# Reshaping a minibinder for a stress responsive alpha-beta barrel protein

The target was a stress responsive alpha-beta barrel domain protein from Candidatus Roizmanbacteria, or possibly one domain of it: MARWRSGNADVCKTSTAGVRFPHAPPSMIVHLALYKWKKTANKEEVNRIVKKIKLLKNRIEGIKDIKAGENFSKYNLGYSHAFVVFAEDKKSLEKYKNNKTHKEIAIKIERIEEESLGFDFED

The starting binder had 78 residues: QEELEEELEEDLEFFLLLEADGNLFQIDEEEIKEIIEDYEEEKKQETNPEIRKLYKKIIEVAERILKKIREQKEEEEQ

A model of the two together, with the target as the first chain:
Amino acid sequence: MARWRSGNADVCKTSTAGVRFPHAPPSMIVHLALYKWKKTANKEEVNRIVKKIKLLKNRIEGIKDIKAGENFSKYNLGYSHAFVVFAEDKKSLEKYKNNKTHKEIAIKIERIEEESLGFDFED
Amino acid sequence: QEELEEELEEDLEFFLLLEADGNLFQIDEEEIKEIIEDYEEEKKQETNPEIRKLYKKIIEVAERILKKIREQKEEEEQ
Repeated sequence: MARWRSGNADVCKTSTAGVRFPHAPPSMIVHLALYKWKKTANKEEVNRIVKKIKLLKNRIEGIKDIKAGENFSKYNLGYSHAFVVFAEDKKSLEKYKNNKTHKEIAIKIERIEEESLGFDFED
Repeated sequence: QEELEEELEEDLEFFLLLEADGNLFQIDEEEIKEIIEDYEEEKKQETNPEIRKLYKKIIEVAERILKKIREQKEEEEQ
């Protein structure tokens, strides 16, 4: 039940009464996507997708980095790849999601994915 | 074959856009080298001349990107 609460208190003053929020630190948005590919998916196509997604960090303002890789965990439930996008803010993440090239890649992913899991958080 | 041809046309568009408006200072030279190597290997396995032509075009654009990255790094170091 505990939830994050934000407040407008300045950085020099905190309350011991409990639920006061510090100044928000510089935030970073972390966008995580996990993929399980169809058994028929072409491995070379998957590899090309991974490489092109990583290069989107060079085409989209406000994207700090994109990491992507193959899962080497034993207990992976068939999820073989993860993409992690580090964005300056939520607006930058929306620019990434709405980017024309990203949308074209997402269409390719939709055709070959079996399952996917997305998880966004602020750090 | 038709799906592969369409996919490679989209890849070509991607690299042309990256060349035209990408922030090349942030591109890792090794990433582009790996991409070129992968397309060269795929091209070597392909026998359809129209598809090989698309691979060749993609490789040519990626090589131009690599050249620009190297030129920009040399200018920055001066």

The site lay on the target's helices, where L55, L56 and I105 offered a nonpolar surface among basic residues such as R48, K51, K52, R59 and K108 and the acidic E44, E45 and E104. The binder met it with helix 1, helix 2 and the loop between them. All structures and binding changes described here were computed with a model, not measured.

Each mutant was built from the incumbent, the best design so far, and compared with it. Every swap was made in the binder.

## The middle of helix 1 and the loop

F14->Y/I27->N left predicted affinity about the same. In helix 1, F14 had rested against target K52, L55 and T101, and tyrosine kept those contacts while hydrogen bonding to the K52 backbone. In the loop, N27 traded packing against target L55 and N58 for a hydrogen bond to N58. Nearby binder residues gained contacts, but D21 lost its salt bridge to target R59. Gains and losses may have cancelled, and neither swap was kept.

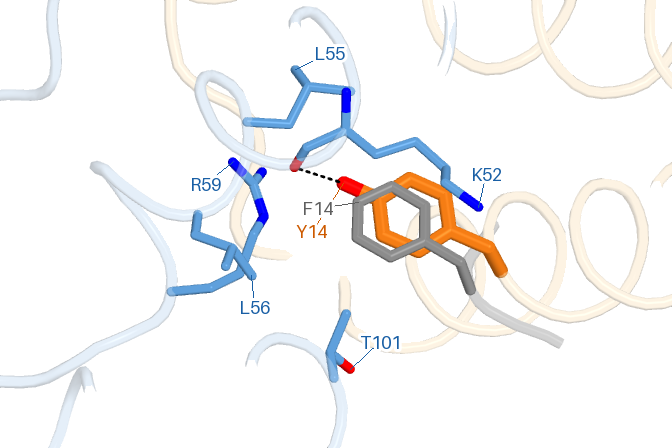
F14->Y, with the old side chain in gray, the new one in orange, and target K52, L55, L56, R59 and T101 in blue. Dashes in these pictures mark polar contacts in a single prediction; a bond that most other predictions lack is treated as absent in the text.

F14->I also made little difference to predicted affinity. Isoleucine stayed against target K52 but exchanged L55 and T101 for E104, I105 and K108. One patch of packing apparently substituted for another, and the starting design remained the incumbent.

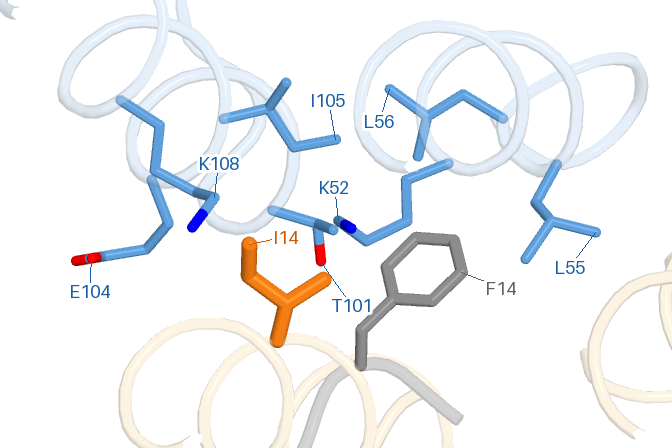
F14->I among target K52, L55, T101, E104, I105 and K108.

## Around target R48 and K108

With Y39->D in helix 2, predicted affinity fell. The tyrosine had lain against target R48, whereas the aspartate could not be placed reliably. An acid might seem a natural partner for arginine, but a broad ring can cover that side chain in a way a short carboxylate probably could not.

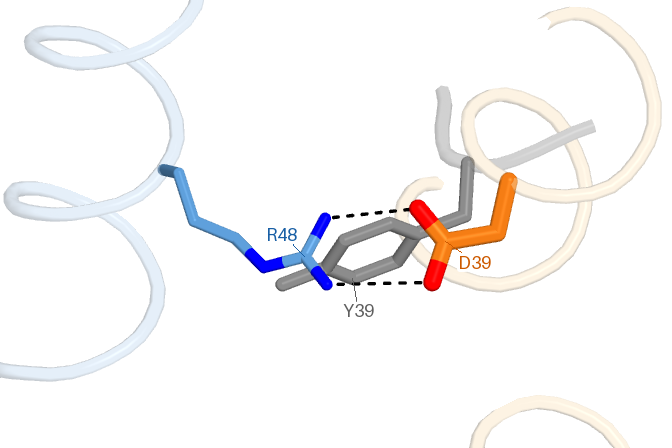
Y39->D beside target R48.

E7->R in helix 1 was expected to reduce affinity. E7 had formed a salt bridge with target R48 while touching the like-charged target E45. The mutant's binding geometry was uncertain, but losing that bridge and adding positive charge near R48 plausibly outweighed any relief near E45.

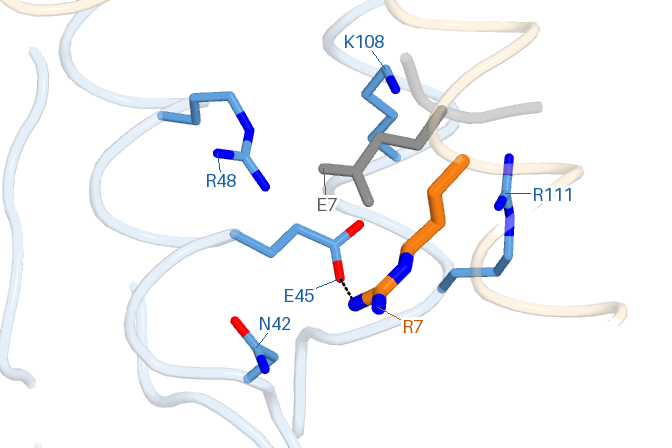
E7->R with target E45, R48, K108 and R111.

For E7->D/E10->F, predicted affinity rose sharply. D7 remained near target E45, kept the bridge to R48 and added bridges to K108 and R111. One helical turn along, E10 had paired with target K108; F10 instead nestled against K52, E104, I105 and K108. Binder F14 also reached target L56, although the bridge from binder D21 to target R59 disappeared.

Lysine and glutamate have nonpolar stems beneath their charged tips, so together with I105 they may have made a good seat for a ring. Neither swap was tested alone, so the credit belonged to the pair. This mutant became the incumbent.

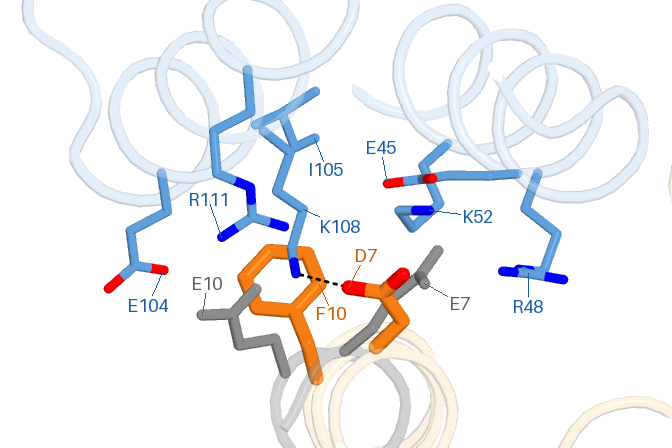
E7->D/E10->F with target E45, R48, K52, E104, I105, K108 and R111.

E42->V in helix 2 brought a large fall in predicted affinity. The glutamate had touched target E44 and formed a salt bridge with R48. No dependable arrangement emerged for valine, which cannot make that bridge and is also less suited to a helix.

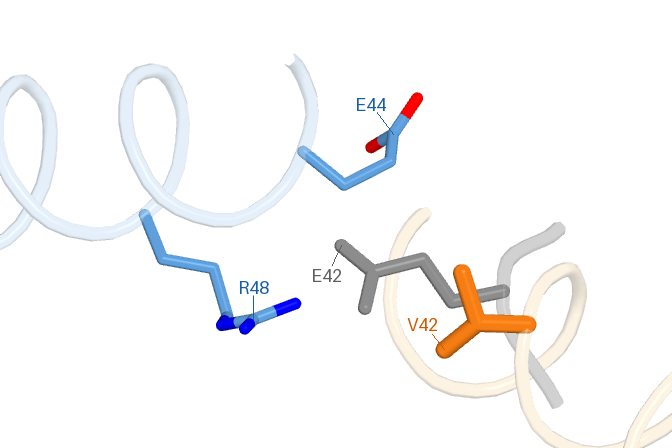
E42->V next to target E44 and R48.

## Helix 1 opposite target E104 and K52

L4->D/F10->H was expected to reduce affinity greatly. L4 had only grazed target R48, and D4 made no lasting contact. H10 hydrogen bonded to target E104 and touched I107, giving up the phenylalanine's packing against K52, I105 and K108. The binder shifted, and its N23 lost a backbone hydrogen bond to target N58. The more polar ring may have suited the seat poorly, though the swap at position 4 could have contributed.

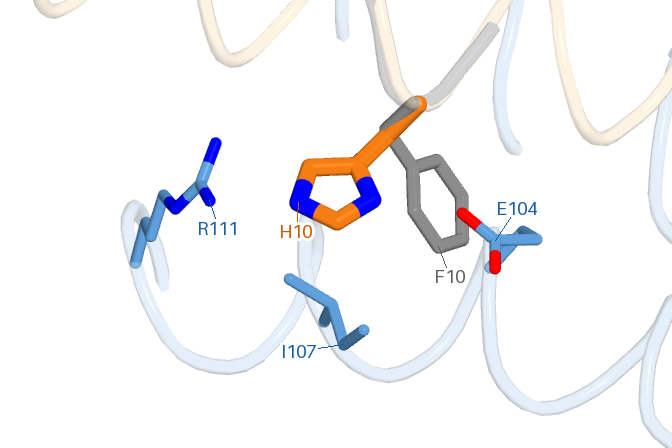
F10->H with target E104, I107 and R111, the old binder superimposed on the new pose.

Predicted affinity also fell steeply with F10->R/Y39->F. R10 formed a salt bridge with target E104 and touched I107, but sat near the positive R111, while F39 still leaned on target R48. The binder moved again, and its D7 lost the bridge to R48. The new charge pair apparently could not replace the ring's packing, although the missing hydroxyl at position 39 was not tested separately.

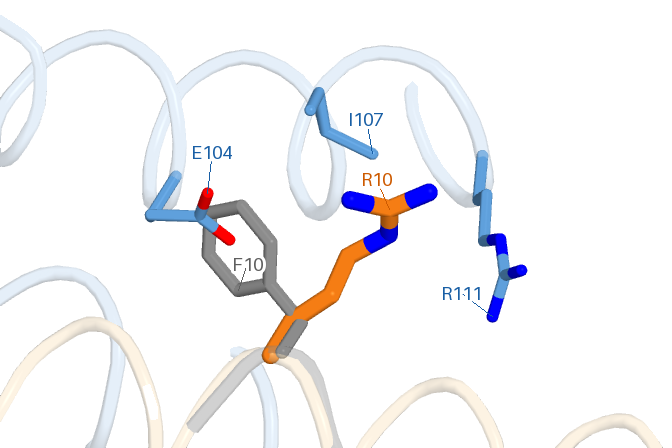
F10->R with target E104, I107 and R111, the old binder overlaid on the new pose.

F10->L/D11->E lowered predicted affinity by a wide margin. F10 had occupied its seat by target I105, and D11 had bridged target R48 and K52; neither replacement could be located with confidence. Both swaps preserved chemical class, which suggested that shape or reach mattered at one or both positions.

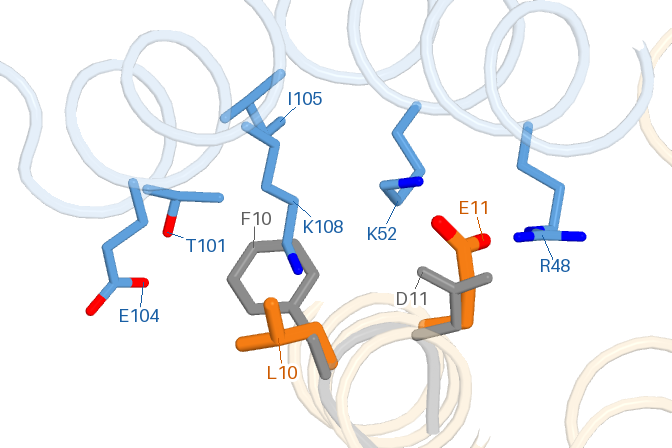
F10->L/D11->E laid onto the earlier design's pose, with target R48, K52, E104, I105 and K108.

## The surface around target L55

After F14->M, predicted affinity fell far below the incumbent's. The ring had contacted target K52, L55, L56 and T101, and the model found no convincing fit for methionine. Since isoleucine had been tolerated, aromaticity was not always required, and methionine's flexibility may have been the problem. That earlier test, however, preceded the arrival of D7 and F10 in the binder.

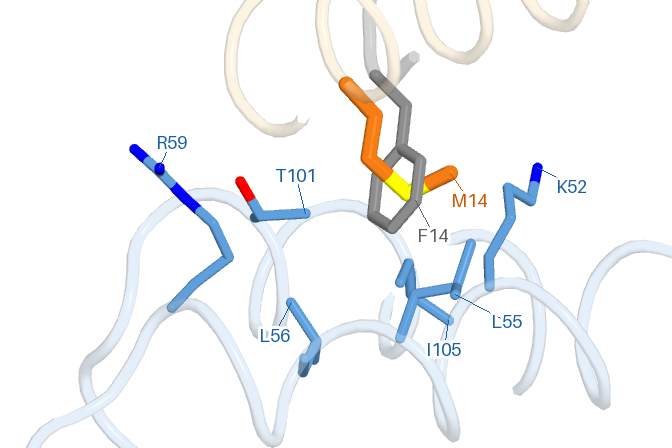
F14->M among target K52, L55, L56, R59, T101 and I105.

F14->E was likewise expected to reduce affinity severely. Its placement was unresolved, but putting a carboxylate where the ring had covered target L55 and L56 probably sacrificed nonpolar packing and made it costly to shed water.

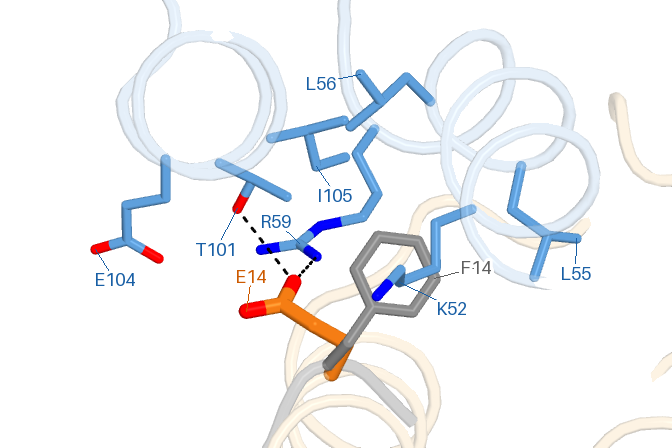
F14->E with target K52, L55, L56, R59, T101 and E104.

## The edges of the interface and helix 3

E3->Q, near the start of helix 1, was expected to enhance affinity. E3 had made no consistent contact, and Q3 only brushed target R111, so the contacts did not explain the gain. The swap joined the incumbent.

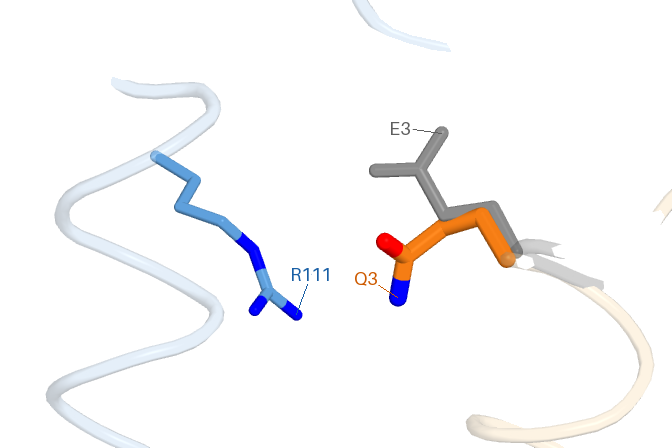
E3->Q near target R111.

E31->I in helix 2 sent predicted affinity sharply down. The glutamate had formed salt bridges with target K54 and K57, whereas isoleucine lay against K51, K54 and L55. Among other changes, binder F14 lost touch with target L56, and binder F15 with target L55. Here, pairing with the lysines' charges seemed worth more than covering their stems.

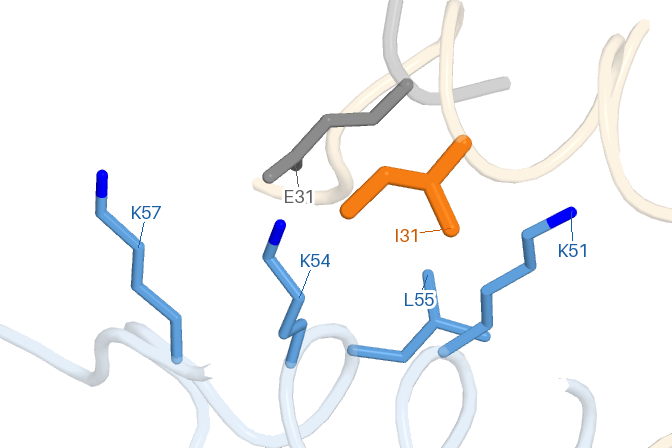
E31->I with target K51, K54, L55 and K57.

With I58->T in helix 3, predicted affinity fell heavily. Neither side chain held a contact with the target, yet binder L18 lost its packing against target L55. The smaller, more polar residue may have disturbed the binder's own fold, though the contacts alone could not establish that.

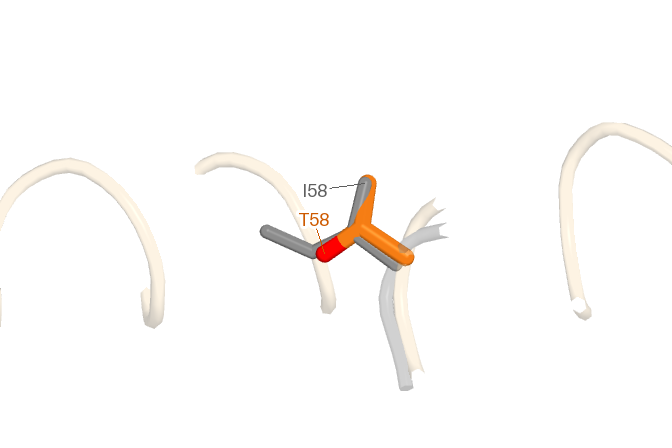
I58->T, with no target residue near enough to be drawn.

## The loop end of helix 1 and the scaffold

Predicted affinity rose with F15->Y. Both rings rested against target L55, and no new contact accounted for the difference. The hydroxyl might have suited a partly exposed position, but that remained a guess. Y15 was carried forward in the new incumbent.

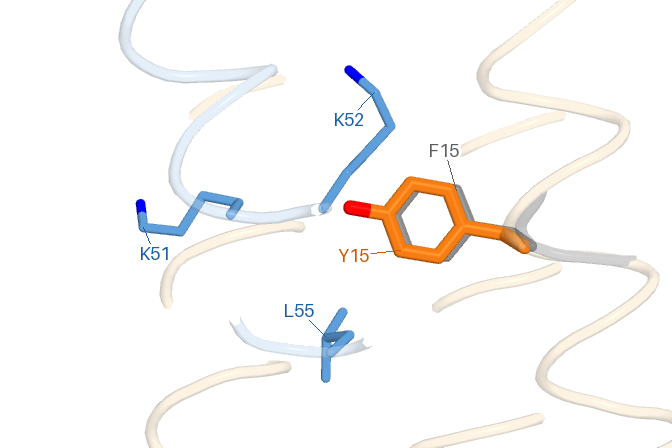
F15->Y beside target K51, K52 and L55.

Q72->A in helix 3 left predicted affinity essentially unchanged. Neither residue engaged the target, and the loss of a salt bridge between binder E34 and target K51 had no evident cost. The incumbent stayed.

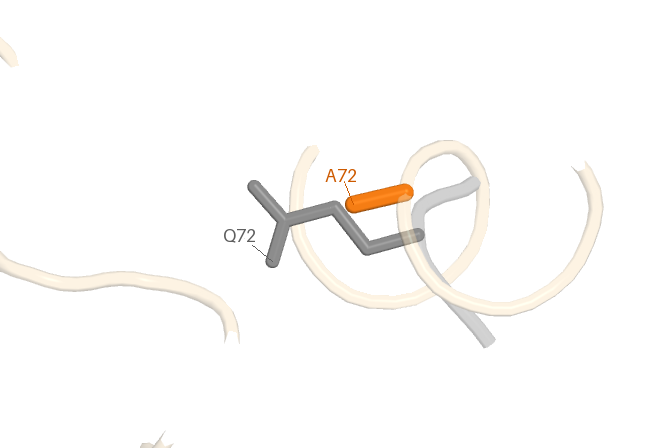
Q72->A, with no target residue within drawing distance.

L18->Q was expected to reduce affinity substantially. This helix 1 leucine had sat against target L55 and R59, and the glutamine mutant gave no trustworthy bound arrangement. A polar amide was probably a poor match for a surface made of leucine and the stem of arginine.

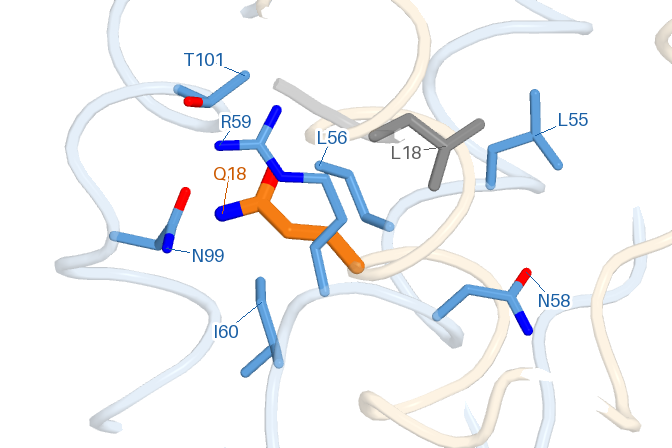
L18->Q laid onto the earlier design's pose, with target L55, L56, N58 and R59.

## The whole interface

The best design carried E3->Q/E7->D/E10->F/F15->Y, and its predicted affinity was far above that of the start, with a confidently modelled interface.

Its sequence was: QEQLEEDLEFDLEFYLLLEADGNLFQIDEEEIKEIIEDYEEEKKQETNPEIRKLYKKIIEVAERILKKIREQKEEEEQ

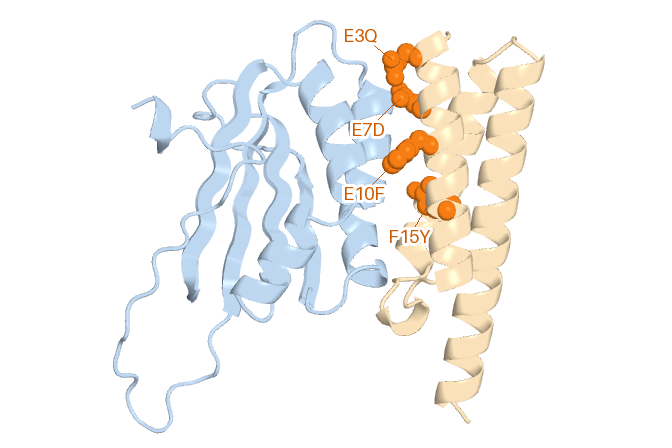
The final complex, with the target in pale blue, the binder in pale orange and the side chains that differ from the start as orange spheres.

The predictions favored a nonpolar stripe along binder helix 1: phenylalanine at 10 against target I105 and the surrounding charged residues, a bulky, fairly rigid hydrophobe at 14, and tyrosine at 15 and leucine at 18 against target L55. In the loop, binder N23 and I27 held target N58 and L55. Glutamine was preferred to glutamate at binder position 3, for unclear reasons.

Around that stripe, the predictions favored acids facing the target's basic residues. In the final model, binder D7 paired with target K108, D11 with R48 and K52, E31 with K54 and K57, E34 and D38 with K51, and E42 with R48, which also supported the ring of binder Y39.

The swaps to avoid, by these predictions, were polar residues at binder positions 10 and 18, methionine or glutamate at 14, a positive charge at 7, aspartate at 39, and hydrophobes in place of E31 or E42. They also favored preserving binder I58, even though it lay away from the target.